The target is an ECF-subfamily RNA polymerase sigma-70 factor from Pedobacter: MLTDKEGLDPDFLLLKTDDVLAYELIYNKYAKLLLRHAFHKTSDKIVAEELVQNIFISLWENRQKLEVVNGQSYLFSALRFSIINHYRSLVVQNKYEDYIKVNAPITEDTASRNFEEKELSQQVELALNHLPEKTQEVFRLSRMQHQSNKEISSKLNISEKAVEYHITQSLKWLRQFLKKGVLFLFL

The starting design is a 67-residue minibinder: MSLSDYSPEQLNDIVLAMRNHAGGEFSGLSLEEFREFARSNPEELREALREFDGDDELFDQIMEFLE

Folding the sequences together gives this model.
Amino acid sequence: MLTDKEGLDPDFLLLKTDDVLAYELIYNKYAKLLLRHAFHKTSDKIVAEELVQNIFISLWENRQKLEVVNGQSYLFSALRFSIINHYRSLVVQNKYEDYIKVNAPITEDTASRNFEEKELSQQVELALNHLPEKTQEVFRLSRMQHQSNKEISSKLNISEKAVEYHITQSLKWLRQFLKKGVLFLFL
Amino acid sequence: MSLSDYSPEQLNDIVLAMRNHAGGEFSGLSLEEFREFARSNPEELREALREFDGDDELFDQIMEFLE
């Protein structure tokens, strides 16, 4: 019997055959999770709805060419790129606004908020170092290598429930340690 | 991030997501066009992936994966 490692995601495989029911199942499974995540990262309901809507439009339009192995991995990666692209557009707009500020009376010097995103891995590594080694390892496999709980369970020879426990503990700790914006990249 | 390696399955889904959602020069590329873009414009790919992952480890893994 083929393992999940060798096959395409079953729901996305059905989608390649123009199956509208498969599309509805994928939407029902992921749309609210993606929307919650997008809203937490953008703090703007209209933007969050637009980003998620565009992901599903693209999914349908490209359904025959997409070879998705893990639907959750794909959709959340797609959302992350969409959010990055959204903020890139805002930075271009803000450069114009910053030009206007420079030609007015100078009132502040900005330590760059933009450097926080370039140091995300360093901040996460510092926070993770306070966790037990097993918990750190589970978090990295789950959130950074995007492995499923089943894959982690097999790799580390622990139960899937134990994997879930480690993930929950790591997120609980990271919420207390990291800035809110950094944490959302891993939720 | 100085993190463990991504699996080939994860790299596949990240590249696929990038081709469809990263915008700009990545939008709409086939896999072969993406591979050619990466060979011809590695620094642009590196910068885009740095925004996604925060360091160059993902870029290195993507370049190896595309071979």

The site is largely helical. Binder helix 1 runs from the target's Leu66–Asn70 loop across its Tyr74, Ala78 and Phe81, while binder helix 3 meets the target around Arg80, Ile84 and Arg88. All structures and all effects on binding here are computed, not measured. Each mutant is made from the current lead, the best binder so far, and compared with it.

The first mutation is F52S. Binder Phe52, in helix 3, rests against target Ser77, Arg80, Phe81 and Ile84, with a backbone hydrogen bond to Arg80. Computed binding goes down. No reliable pose emerges, but serine is probably too small and polar to replace the ring.

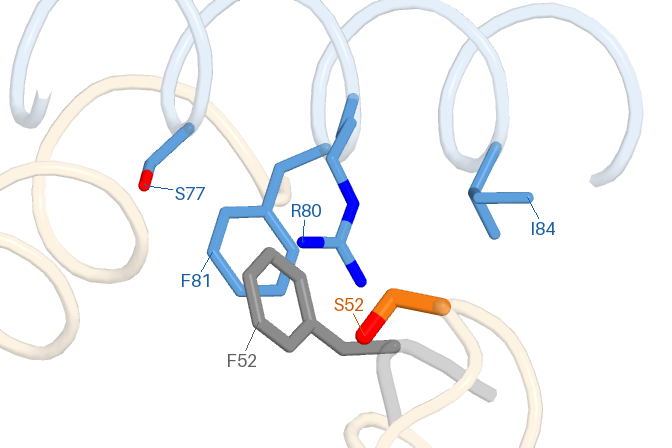
F52S near target Ser77, Arg80, Phe81 and Ile84, with the old side chain gray, the new one orange and target residues blue. Dashes in these pictures mark polar contacts in a single prediction; the text goes by what most predictions agree on, which may be fewer bonds.

M1K+D5E changes two residues in the binder's N-terminal loop, neither in steady contact with the target. The mutant comes out far behind in the prediction. It cannot be placed with confidence, and the contacts offer no explanation.

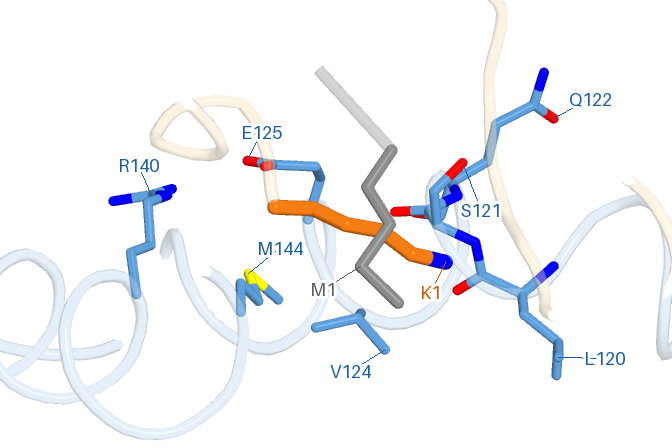
M1K laid onto the earlier pose, with target residues including Leu120, Glu125 and Arg140.

L3I+E51R alters binder Leu3, a loop residue with no stable partner, and Glu51 in helix 3, which touches target Ile84 and forms a salt bridge with target Arg88. The pair is predicted to diminish binding greatly. The pose is uncertain. Repulsion between two arginines is a plausible cause, though the mutations are not tested separately.

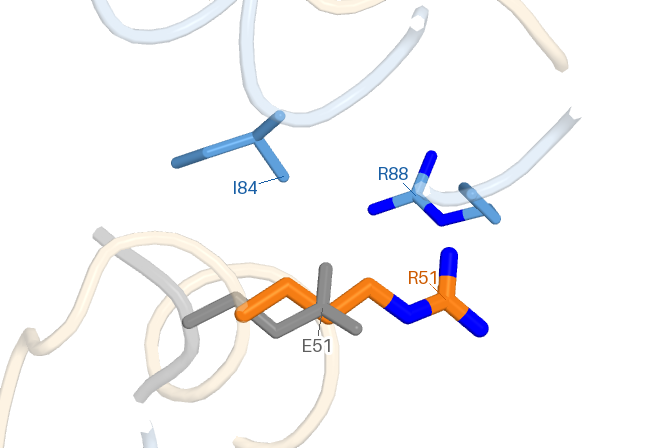
E51R laid onto the earlier pose, beside target Ile84 and Arg88.

In S4N+A22V, the binder's loop residue Ser4 has no lasting contact, while its Ala22, in helix 1, sits against target Phe81. Computed binding drops sharply, and no dependable pose is found. Branched valine may crowd the target ring, and it suits helices less well than alanine, but the loop mutation could also contribute.

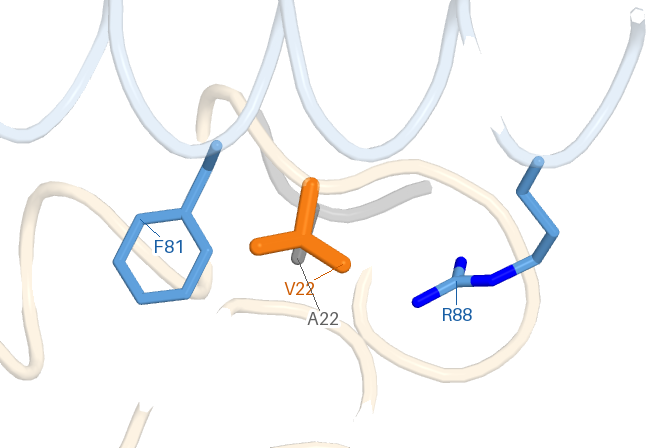
A22V laid onto the earlier pose, with target Phe81 and Arg88.

N20M+E57D replaces binder Asn20 in helix 1, which grazes target Ser58, Asn62, Leu66 and Tyr74, and binder Glu57 in helix 4, which has no steady contact. This mutant comes out ahead in the prediction and becomes the current lead. The pose shifts, and binder Met20 settles against target Asn62 and Leu66, while binder Asp57 remains unengaged. A longer, nonpolar side chain probably suits the leucine, although neither mutation is isolated.

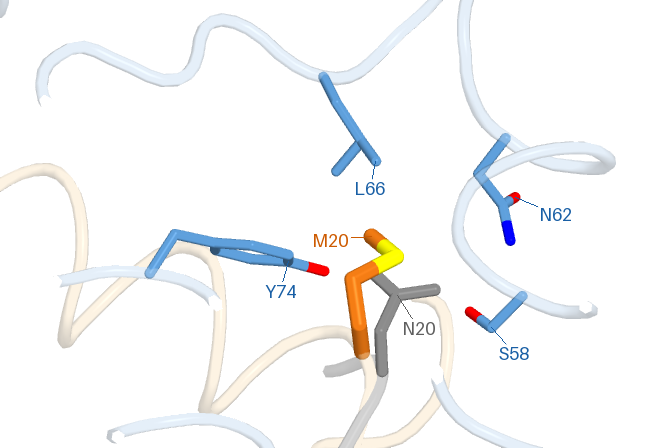
N20M with target Ser58, Asn62, Leu66 and Tyr74.

Q10E acts on binder Gln10, a helix 1 residue that only brushes target Ser73. Computed binding goes up, and the mutation is kept. The new glutamate lies against target Lys180 and hydrogen-bonds to its backbone. That added attachment likely helps, as may a negative charge near the lysine.

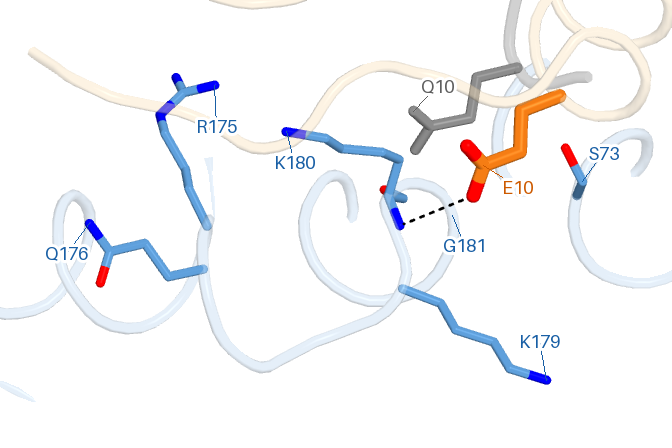
Q10E with target residues including Ser73, Arg175 and Lys180.

F52I returns to binder Phe52, which in the current lead contacts target Ser77, Arg80, Phe81 and Phe184. It is predicted to diminish binding substantially. Isoleucine keeps the backbone hydrogen bond and touches target Arg80, Phe81 and Ile84, but misses Ser77 and Phe184. Binder Glu10 also leaves target Lys180, and binder Glu51 loses a backbone hydrogen bond to target Arg80. Hydrophobicity alone seems insufficient without the ring's reach and flat shape.

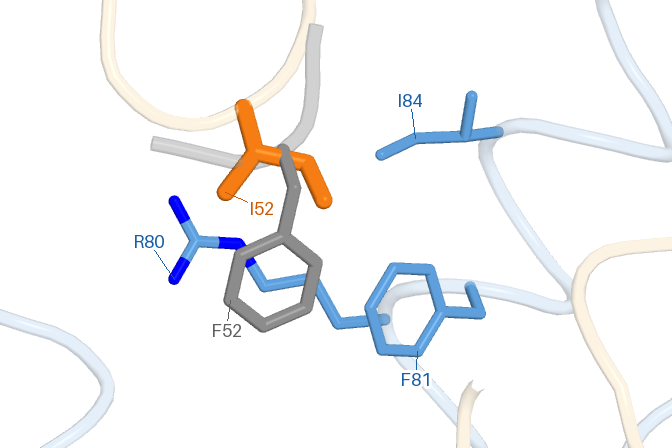
F52I with target Arg80, Phe81 and Ile84, the old binder laid onto the new pose.

S4G+L16F changes binder Ser4, now skimming target Arg175, Gln176 and Lys180, and binder Leu16 in helix 1, nestled among target Leu66, Glu67, Val68 and Tyr74. The prediction puts this mutant far behind. Phenylalanine keeps the same partners, and glycine only grazes target Arg175. Nearby contacts rearrange: binder Arg19 gains a salt bridge to target Glu67, but binder Asn12 and Met20 lose their packing against target Val69 and Leu66, respectively. The larger ring may displace its neighbours, or glycine may loosen the loop.

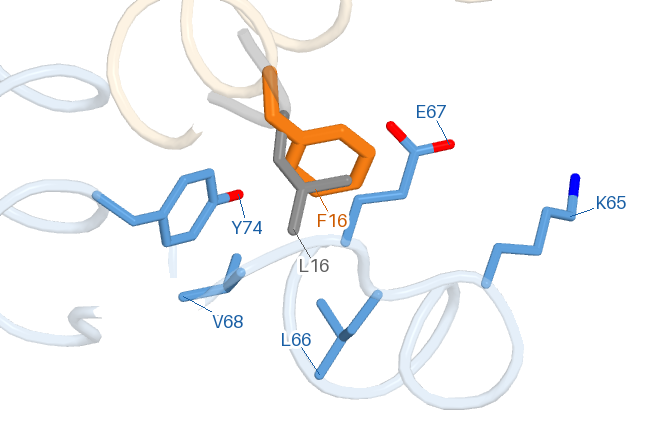
L16F among target Lys65, Leu66, Glu67, Val68 and Tyr74.

Y6F removes the hydroxyl from binder Tyr6, a loop residue lying against target Lys180 and Phe184. Computed binding falls steeply. The ring keeps only the Phe184 contact, and binder Glu51 loses its backbone hydrogen bond to target Arg80. The hydroxyl may help seat the loop beside the lysine.

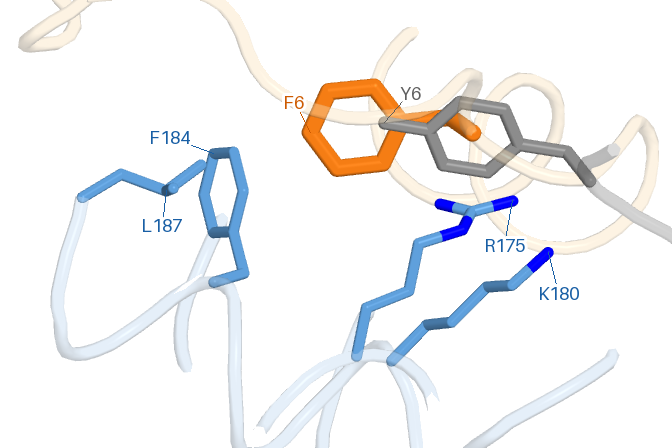
Y6F with target Arg175, Lys180, Phe184 and Leu187.

N12H+A48I involves both interface helices. Binder Asn12 hydrogen-bonds to the backbone of target Glu67 and touches Val69, while binder Ala48 scarcely reaches target Arg88. The pair is predicted to boost binding, and both mutations join the current lead. Histidine preserves the asparagine's contacts, and isoleucine fits against target Phe81, Ile84 and Arg88. Binder Leu49 also gains target Phe81, though two helix 1 contacts lapse. Fuller hydrophobic packing by helix 3 is a likely reason, but the credit cannot be divided.

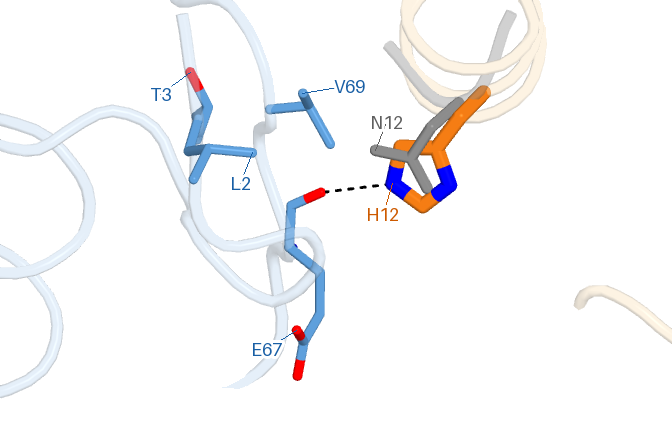
N12H with target Leu2, Thr3, Glu67 and Val69.

F52Q puts an amide in place of the binder ring that contacts target Ser77, Arg80, Phe81 and Phe184. Computed binding goes down by a wide margin. Glutamine touches target Arg80, Phe81 and Ile84 but lacks the backbone hydrogen bond, and binder Ile48 pulls away from target Phe81 and Ile84. As with serine and isoleucine, the missing ring is the likely cause, here apparently unsettling neighbouring packing too.

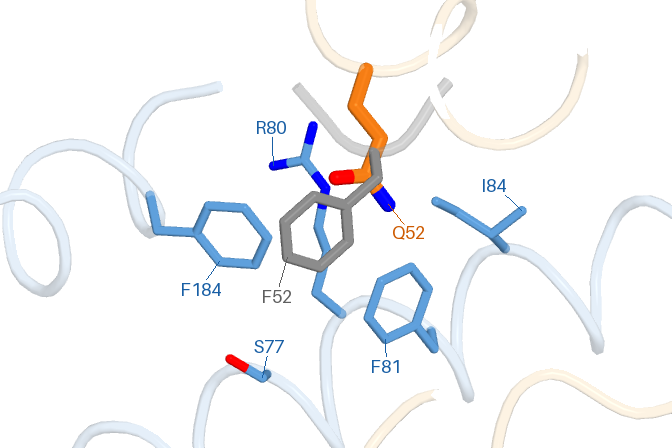
F52Q with target Ser77, Arg80, Phe81, Ile84 and Phe184.

D5S+M18L changes binder Asp5, in slight contact with target Lys180, and binder Met18 in helix 1, which leans on target Phe81. Predicted binding is about the same, so the current lead stays. Serine has no steady partner, and leucine keeps the ring contact, suggesting that either nonpolar side chain can serve at position 18.

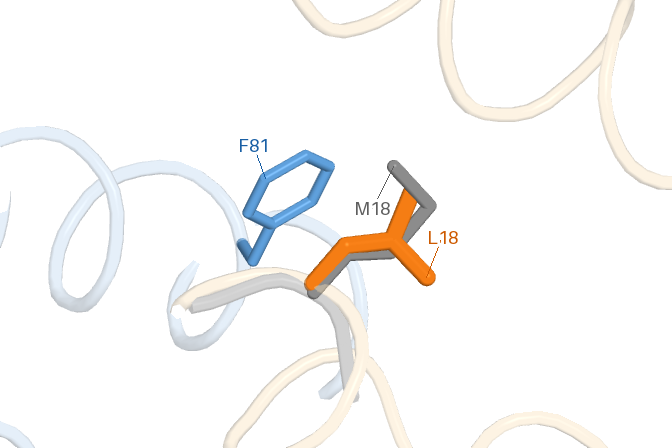
M18L beside target Phe81.

E51Y replaces binder Glu51, which has a salt bridge to target Arg88, a backbone hydrogen bond to Arg80 and a contact with Ile84. The mutant comes out behind in the prediction. Tyrosine touches target Ile84 and Tyr96 but makes neither polar interaction, and the added packing apparently does not repay their loss.

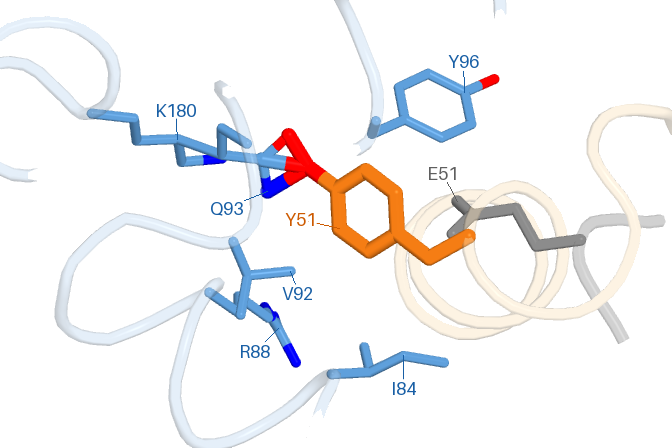
E51Y with target residues including Ile84, Arg88 and Tyr96.

H21D+D53N alters binder His21 in helix 1, which contacts target Ile55 and Ala78, and binder Asp53 in helix 3, which holds target Arg175 through a salt bridge and a backbone hydrogen bond. Together they are predicted to diminish binding severely. The pose shifts, the new aspartate hydrogen-bonds to target Ser82, and the asparagine has no stable contact. Placing a charge by a nonpolar patch and removing a salt bridge could each be costly.

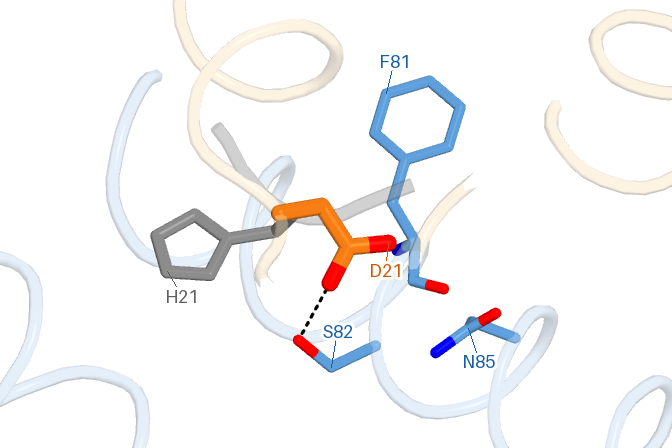
H21D with target Phe81, Ser82 and Asn85, the old binder laid onto the new pose.

M20F+H21F changes adjacent binder residues: Met20, against target Asn62 and Leu66, and His21, against target Ile55 and Ala78. Computed binding goes far down. Both rings retain those partners, and binder Phe21 adds target Ser58, while binder Ile48 loses target Ile84. The contacts explain little, though two bulky rings may disturb how the binder sits.

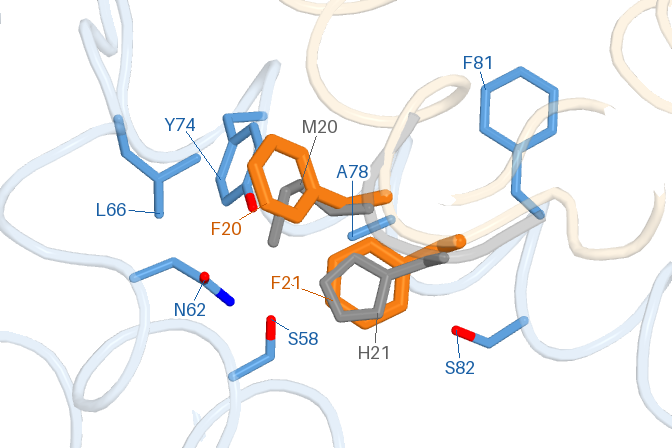
M20F+H21F with target residues including Ser58, Asn62, Leu66 and Ala78.

The best design carries Q10E+N12H+N20M+A48I+E57D and comes out far ahead of the start in the prediction, with a confidently modelled interface: MSLSDYSPEELHDIVLAMRMHAGGEFSGLSLEEFREFARSNPEELREILREFDGDDDLFDQIMEFLE

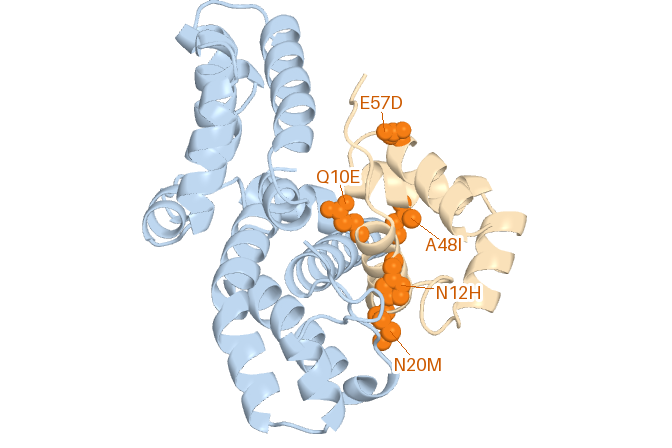
The final complex, with the target pale blue, the binder pale orange and side chains that differ from the start as orange spheres.

Against this target, the predictions favor a binder that surrounds target Phe81 with nonpolar side chains, here Ile14, Ala17, Met18, Ala22, Ile48, Leu49 and Phe52. Binder position 52 does best with phenylalanine among the residues tried, whereas position 18 appears to accept leucine. Along the target's Leu66–Asn70 loop, the favored binder uses His12 and Asp13 to hydrogen-bond to the backbone, and Leu16 and Met20 to pack. Around this core, it places Tyr6 and Glu10 by target Lys180, Glu51 by target Arg88, and Asp53 and Asp55 by target Arg175.

The predictions argue against removing the binder's ring at position 52, hydroxyl at 6 or acid at 51. Less certainly, because the mutations come in pairs, they also disfavor phenylalanine at 16, 20 or 21, aspartate at 21, valine at 22 and loss of the charge at 53.